A binder for this bacterial exonuclease domain-containing protein faces a surface of mixed chemistry. Acidic and basic side chains sit among hydrophobic patches and loops with exposed backbone. Covering a greasy patch is usually favorable, but every polar group buried along with it gives up water and needs a new partner.

The target sequence: MDKSNLVFLDTETTGLNKEDRLCQVAFKFQGKEWDALFKPEIPISVEAMAVSHITNRMVADKDAFKDSEMFQELKDIFDKDNILVAHNAGFDAEILRREGLEIRKMIDTYKIAGYLDKKGEIPKYNLQYLRYYFDFEVPDAPAHNALGDIRVLEVIFDYFYARMKEEVGAEEKIIPKMLEISALPLLIKKFSFGKYLGERVEEVAGRDKGYLQWLLGEKKKARENGEDESEDWIYTLEHHLKNQNSLF

The starting design, a helical minibinder of 94 residues: SDEEDEDAEALRFLKELVKLAIKRKLIEYSDLEELFERGASEDGVDSEMLNRLLDEISDAIAKDEEEREELRRFYARNPGEVVRILSEVYKERR

Predicted structure:
Amino acid sequence: MDKSNLVFLDTETTGLNKEDRLCQVAFKFQGKEWDALFKPEIPISVEAMAVSHITNRMVADKDAFKDSEMFQELKDIFDKDNILVAHNAGFDAEILRREGLEIRKMIDTYKIAGYLDKKGEIPKYNLQYLRYYFDFEVPDAPAHNALGDIRVLEVIFDYFYARMKEEVGAEEKIIPKMLEISALPLLIKKFSFGKYLGERVEEVAGRDKGYLQWLLGEKKKARENGEDESEDWIYTLEHHLKNQNSLF
Amino acid sequence: SDEEDEDAEALRFLKELVKLAIKRKLIEYSDLEELFERGASEDGVDSEMLNRLLDEISDAIAKDEEEREELRRFYARNPGEVVRILSEVYKERR
């Protein structure tokens, strides 16, 4: 496995809104690890402090990210089309772009988990859940620690890479496939609401196509309201509606 | 009391915290869906499902066991309000 162009990265932010900025970056590239705190242009929200355990006092005397050596390192790295690898990578990519970095390629291990879990047997795909679900031993990786999360992320990536190799066979096809999966919405396996709560979407598609068609309409209306989960449902419903009409 | 005032402020923050945790994929929105869709046909919510979700929220924000225990006490002091806030997050995204 050649990881020379992979950037395993995690960010902490001031919040989740469009004006929010990063306050911590940890990453691993070509065997080296970096971890640093930065003074954001806006204060860290209490909600974000509760999640990250990074306070406004902790960053009060830190450099701004855009003035930092790490910014220049990351800019040089991503300007050469290296691949961002993150869990829920769209979030990290958005934050990094907001800071002025160009993120052109990403692998999202959350989406890879969903793709590989064909039968929907894994209850949750968040990072620490997967760590313990697969019983990985990850030394020096305490939860709520940025480098710890990066080390867990890399172990999970290595596991998923091996599973992708079993599926695609050819080594040179693995990263392109992971990029392809990461560019698509998540394929939802089971209903978490409504008439068919707890049932497999694939099974319901086979016996109640009208419900899927109706739900697709509802999800497209919800997408107009800016709901992120609507994209996954739209993708899932279109996927199964197309397959039900296919002879193959 | 000072504790009641702190709890009211903490309840206000819980809503935004849960929204943040969902956006960061620290917890799953589908867990709220299951809690309230199943409970919508019954009196109240399933307490086992609620406690599992509250444990996941605690795992997302508590750095040690002391903070986990403080969160458990907070949930125990405010059971109806916690459910109401989770319901608001669920309804806003439904």

All structures and effects on binding here are computed predictions, not measurements. Each trial makes one or more substitutions in the incumbent, the best binder so far.

## Trial 1: L17H

Is the L17H variant an improvement over the starting design? No, it is predicted to be a large step backward. Leu17, in the binder's first helix, rests against the target's Glu47. With histidine there, the binder has no reliable placement on the target. A polar ring may suit this spot less well than a hydrophobic side chain.

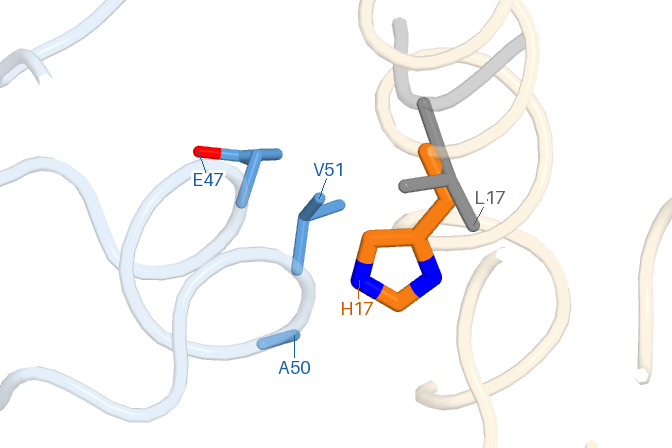
L17H near the target's Glu47, Ala50 and Val51, with the old side chain gray, the new one orange and target residues blue. These views use one predicted model apiece and draw its polar contacts as dashes; the description keeps to bonds found in a majority of the models.

## Trial 2: K63L

Does K63L give better affinity than the incumbent has? No, predicted affinity is much poorer. Lys63, in the loop after the binder's third helix, lies against the target's His53. The variant cannot be placed with confidence, so it is only an inference that a branched, greasy side chain fits this loop badly.

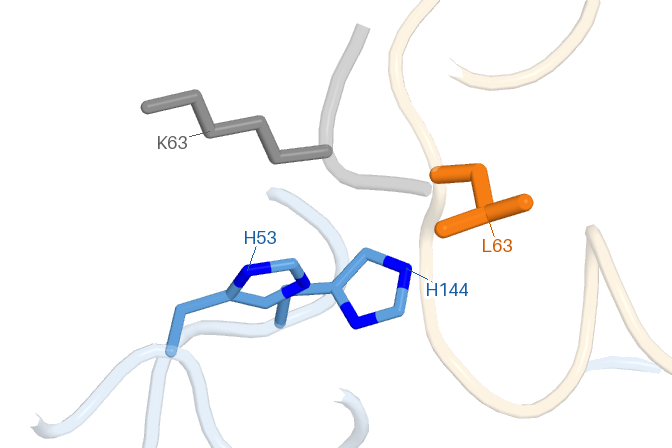
K63L laid onto the earlier design's pose, with the target's His53 and His144.

## Trial 3: L17F/K19Q/E34Y

Should L17F/K19Q/E34Y bind worse than the incumbent? Yes, it is expected to bind worse. In the binder's first helix, Phe17 meets the target's Ala50 and Val51 instead of Glu47, while position 19 only grazes the target's Leu16, before and after. In the second helix, Tyr34 leans on the target's Leu197, giving up Glu34's backbone hydrogen bond with the target's Ser192.

Elsewhere, the binder's Ile61 loses the target's Ala50, and the binder's Glu16 ends up near the like charge of Glu47. Any of these shifts could contribute.

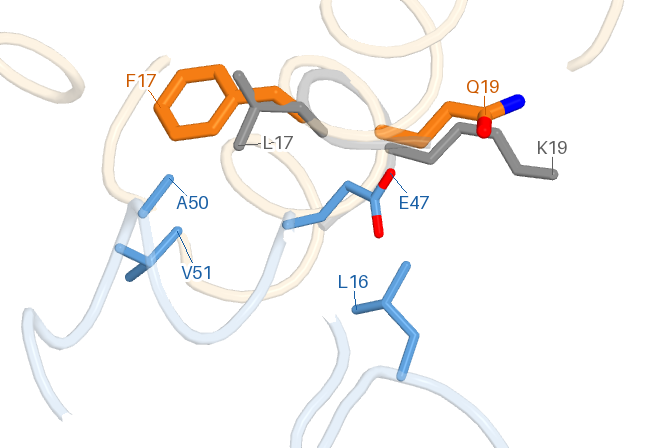
L17F and K19Q with the target's Leu16, Glu47, Ala50 and Val51.

## Trial 4: S30R

Is binding diminished in the S30R variant? No, it is predicted to be about the same. Ser30, in the binder's second helix, just brushes the target's Ser192, whereas arginine reaches out to hydrogen bond with the backbone of the target's Pro123. The cost of pinning down a flexible side chain may cancel the gain. The starting design remains the incumbent.

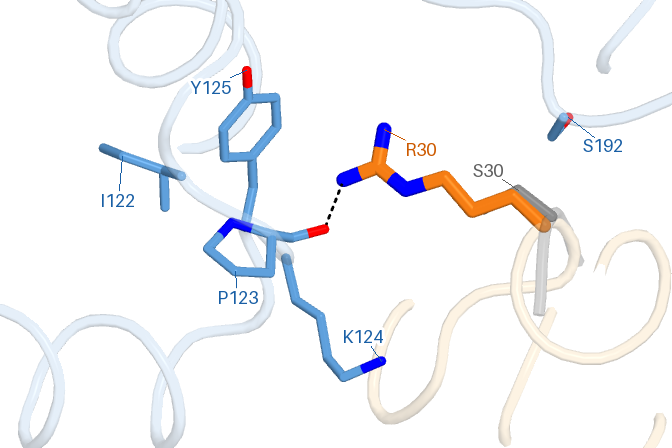
S30R with the target's Ile122, Pro123, Lys124, Tyr125 and Ser192.

## Trial 5: E16N

Does E16N reduce how well the binder holds on? No, the modelled hold becomes firmer. Glu16, in the binder's first helix, sits against the target's Glu47, one acid beside another. Asparagine keeps the contact and adds a hydrogen bond to Glu47, and trading a negative charge for a neutral donor plausibly explains the gain. Nearby, the binder's Phe13 picks up the target's Ala50, while the binder's Leu17 leaves Glu47. E16N is carried forward.

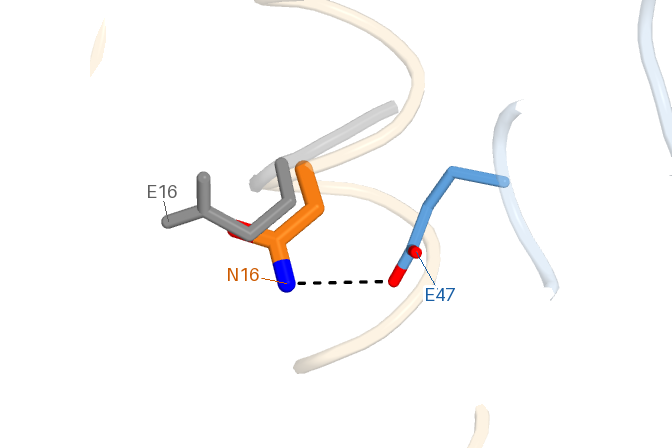
E16N beside the target's Glu47.

## Trial 6: E37D/A62T/E92D

Does E37D/A62T/E92D improve on the new incumbent? No, it is a large predicted setback. Glu37, in the binder's second helix, touches the target's Phe193, and the binder's loop residue Ala62 makes a backbone hydrogen bond to the target's His144. Glu92, in the fifth helix, has no lasting contact. The variant finds no dependable binding position. Branched threonine might strain the loop, but the three effects cannot be separated.

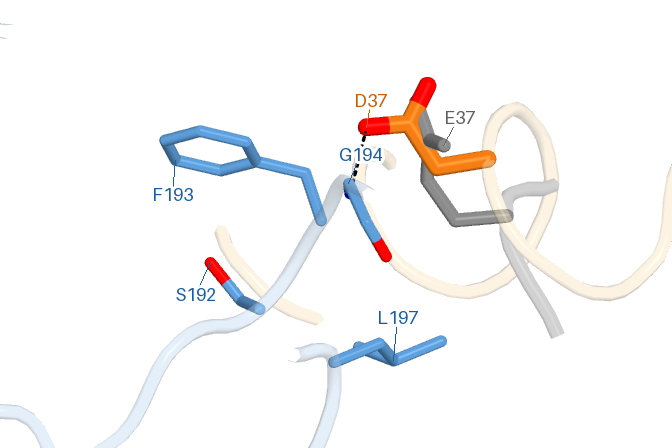
E37D with the target's Ser192, Phe193, Gly194 and Leu197.

## Trial 7: N16Y

Does N16Y give the binder better affinity? No, computed affinity is poorer. Tyrosine still lies against the target's Glu47 but lacks asparagine's hydrogen bond. The binder's Leu17 regains Glu47, yet its Phe13 loses the target's Val46 and Ala50, and its Leu26 loses the target's Val51. The bulky ring seems to disturb the seating of the first helix.

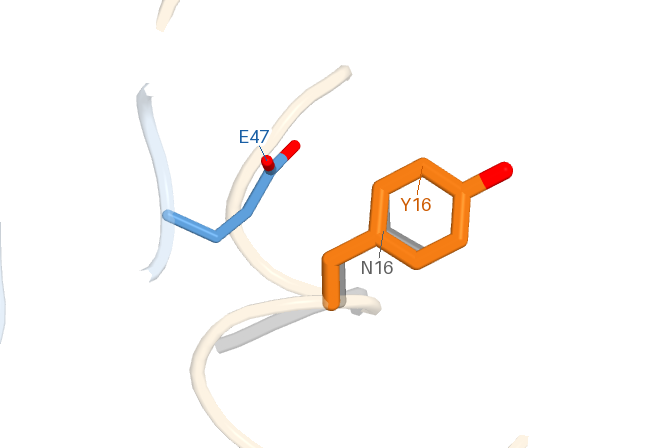
N16Y beside the target's Glu47.

## Trial 8: N16R/E28M/E37V

Should we expect N16R/E28M/E37V to bind worse than the incumbent? Yes, it is predicted to be far worse. In the incumbent, Asn16 hydrogen bonds to the target's Glu47, loop residue Glu28 bonds to the target's Tyr110 and Tyr125 backbone, and Glu37 touches the target's Phe193. Methionine is a poor stand-in for a hydrogen-bonding carboxylate, but with no trustworthy complex for the variant, no single substitution can be blamed.

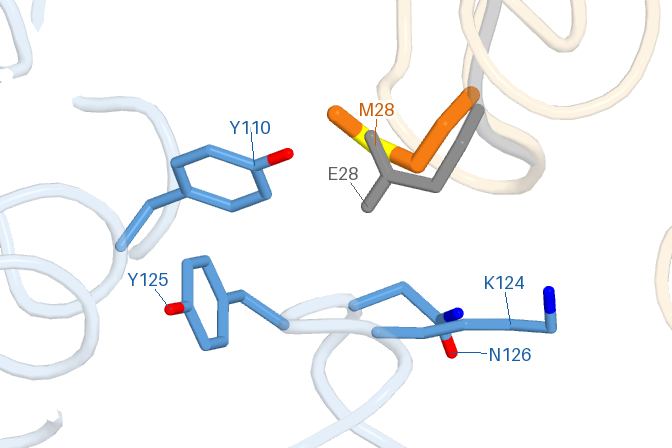
E28M laid onto the earlier design's pose, with the target's Tyr110, Lys124, Tyr125 and Asn126.

## Trial 9: F13H

Is binding diminished by F13H? No, predicted binding is enhanced. Phe13, in the binder's first helix, covers the target's Val46, Glu47 and Ala50. Histidine keeps the first two and hydrogen bonds to Glu47, which suggests that this spot rewards a ring that can also donate to an acid. Meanwhile the binder's Asn16 gives up its own bond to Glu47, its Leu17 regains contact there, and its Leu26 slips away from the target's Val51. F13H joins E16N in the incumbent.

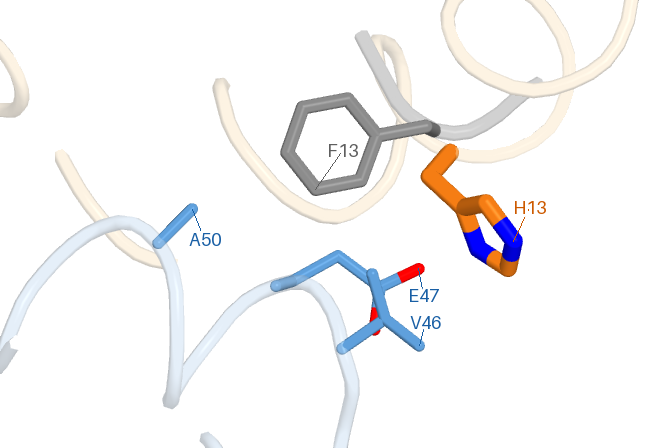
F13H with the target's Val46, Glu47 and Ala50.

## Trial 10: K63L in a new background

Does K63L loosen the hold of this updated binder? Yes, the predicted hold is greatly reduced. The binder's Lys63 rests on the target's His53, whereas Leu63 finds no stable partner. The neighboring Ala62 gains contact with the target's His144, apparently too little to compensate. Leucine has now fared badly here in two backgrounds.

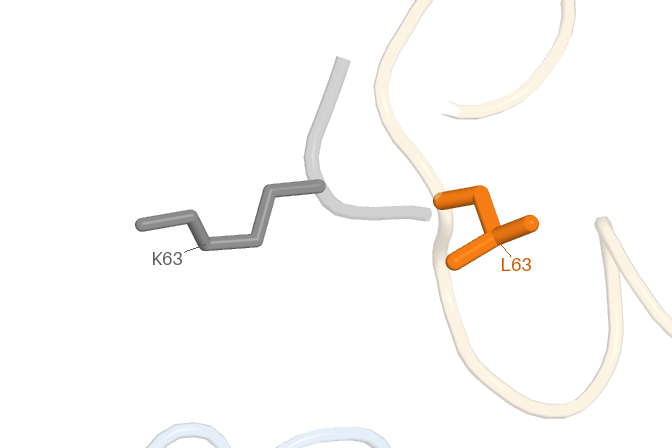
K63L with the old binder laid onto the new pose and no target residue close enough to draw.

## Trial 11: K25R/F36M/E56Q

Is K25R/F36M/E56Q an improvement over the incumbent? No, the prediction is a long step backward. The binder's loop residue Lys25 lies against the target's Asn88 and Tyr110, and Glu56, in its third helix, forms a salt bridge with the target's Lys124. Phe36, in its second helix, makes no consistent target contact.

No convincing complex emerges for the variant. Glutamine cannot supply the salt bridge's charge, though a broader arginine or a change in the binder's own packing could also matter.

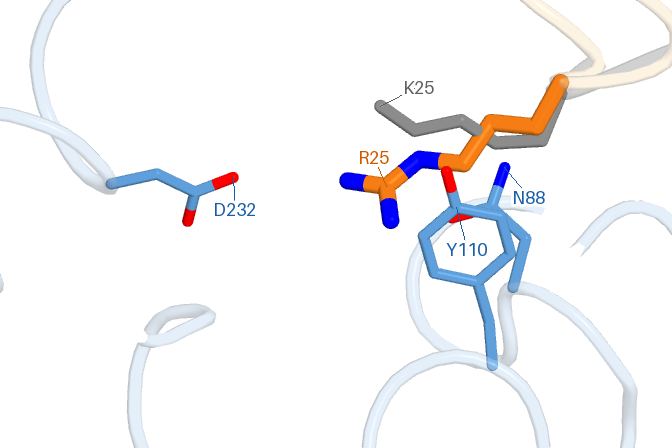
K25R with the target's Asn88, Tyr110 and Asp232.

## Trial 12: L26T/E28W/E37I

Does L26T/E28W/E37I raise affinity? No, modelled affinity falls sharply. In the loop after the binder's first helix, Leu26 skims the target's Val51 and Asn126, and Glu28 hydrogen bonds to the target's Tyr110. The binder's Glu37 meets the target's Phe193. The variant's placement is too uncertain to read new contacts. As in trial 8, both glutamates become hydrophobic, a suggestive pattern, though neither is tested alone.

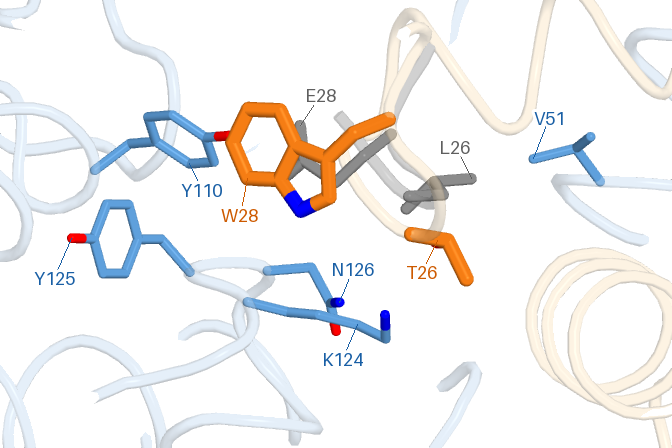
E28W and L26T laid onto the earlier design's pose, with the target's Val51, Tyr110, Lys124, Tyr125 and Asn126.

## Trial 13: S58I/A60V/Y75F

Should S58I/A60V/Y75F bind worse than the incumbent? No, it is expected to bind better. Ala60, in the binder's third helix, scarcely reaches the target's Val51 and His144. The larger valine settles against Val51, while the binder's Ile61 loses its contact there. Positions 58 and 75, in the third and fourth helices, have no steady target contact before or after.

The valine pairing is an appealing explanation, but the other substitutions could help through the binder's fold. All three are carried forward.

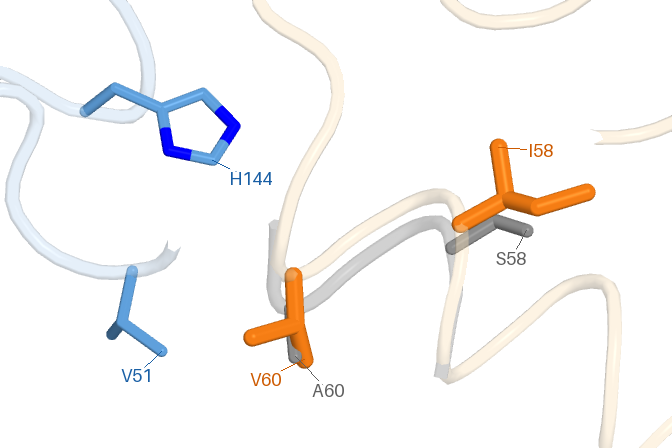
A60V and S58I with the target's Val51 and His144.

## Trial 14: E33S

Is binding diminished in the E33S variant? Yes, computed binding is diminished. Glu33, in the binder's second helix, both lies against the target's Ser192 and hydrogen bonds to it. Serine bonds to that residue's backbone but loses the packing, perhaps because it is too short. New contacts from the binder's Glu37 and Arg38 to the target's Leu197 do not appear to make up the difference.

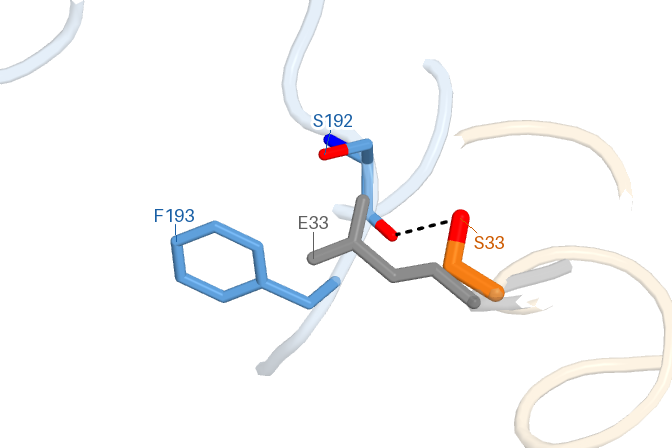
E33S with the target's Ser192 and Phe193.

## Trial 15: R24Y

Does R24Y weaken the binder's hold? Yes, the predicted hold is much weaker. Arg24, at the end of the binder's first helix, forms a salt bridge with the target's Glu12, hydrogen bonds to its Thr11 backbone and rests on its Phe91. Tyrosine keeps Phe91, touches the target's Leu16 and Val51, and bonds to its Thr13. The binder's Lys23 also gains Leu16. The likely lesson is that added packing cannot replace a well-placed positive charge.

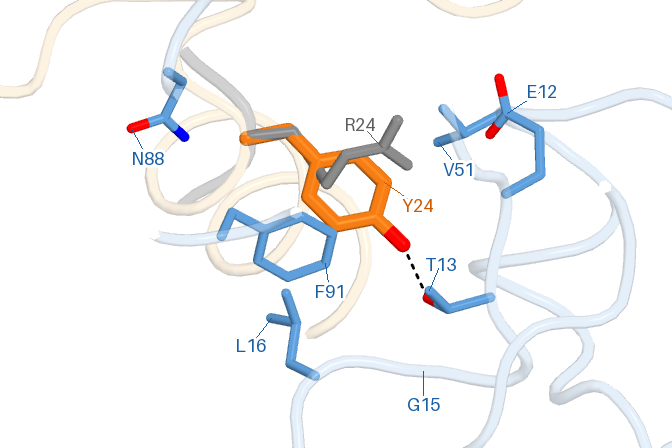
R24Y among the target's Glu12, Thr13, Leu16, Val51 and Phe91.

## Trial 16: D31M/E37D/K63S

Is D31M/E37D/K63S an improvement over the incumbent? No, it is predicted to be on par. In the binder's second helix, Met31 forfeits Asp31's salt bridge with the target's Lys124, while Asp37 keeps the target's Phe193 and adds a hydrogen bond to its Gly194 backbone. The binder's Ser63 only grazes the target's His53, where lysine made full contact.

Gains and losses may offset one another, and the incumbent stays. The result hints that position 63 dislikes leucine more than it needs lysine, and that E37D alone may not explain trial 6.

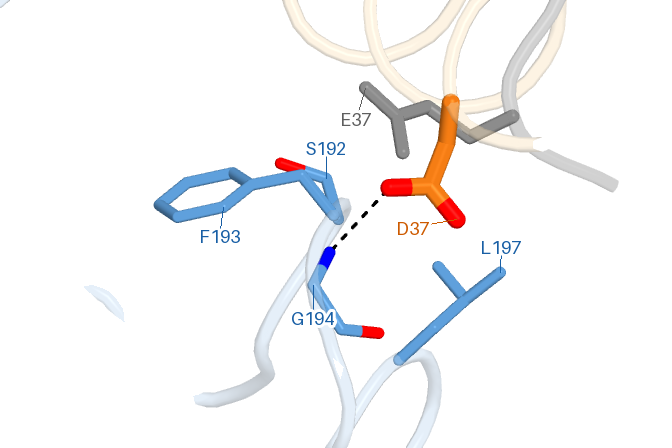
E37D with the target's Ser192, Phe193, Gly194 and Leu197.

## What this target wants

The best design carries F13H/E16N/S58I/A60V/Y75F. It is predicted to bind far better than the start, with a confidently modelled interface.

Its sequence: SDEEDEDAEALRHLKNLVKLAIKRKLIEYSDLEELFERGASEDGVDSEMLNRLLDEIIDVIAKDEEEREELRRFFARNPGEVVRILSEVYKERR

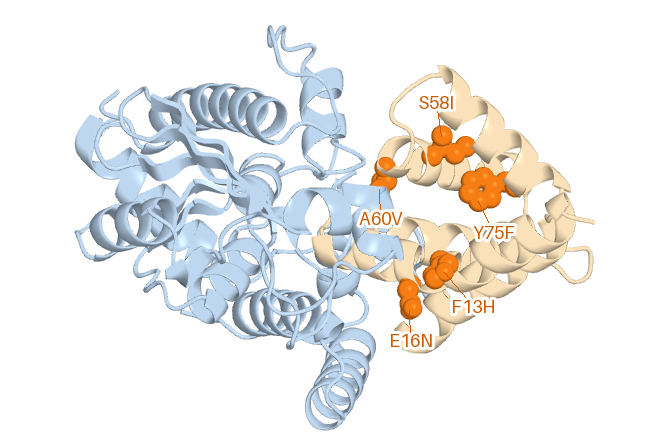
The whole final complex, with the target pale blue, the binder pale orange and side chains that differ from the start as orange spheres.

The predictions favor a first helix that mixes hydrogen-bond donors with hydrophobic packing. Binder His13 and Asn16 suit the target's Glu47, binder Leu17 rests beside it, and binder Leu20 covers the target's Leu16, Ala48 and Val51. Position 24 favors arginine, paired with the target's Glu12. Valine at binder position 60 adds cover for Val51, although its benefit is never isolated.

Elsewhere, the favored design is largely polar. Binder Glu28 bonds to the target's Tyr110, binder Asp31 and Glu56 pair with its Lys124, and binder Glu33 and Glu37 meet its Ser192 and Phe193. Of these, Asp31 looks replaceable and position 37 accepts aspartate, at least in combination. Binder residues 59, 61 and 62 add backbone hydrogen bonds to the target's His144 and His53.

The predictions argue against histidine at binder position 17, glutamate or tyrosine at 16, tyrosine at 24, serine at 33 and leucine at 63. More tentatively, they also disfavor making both 28 and 37 hydrophobic.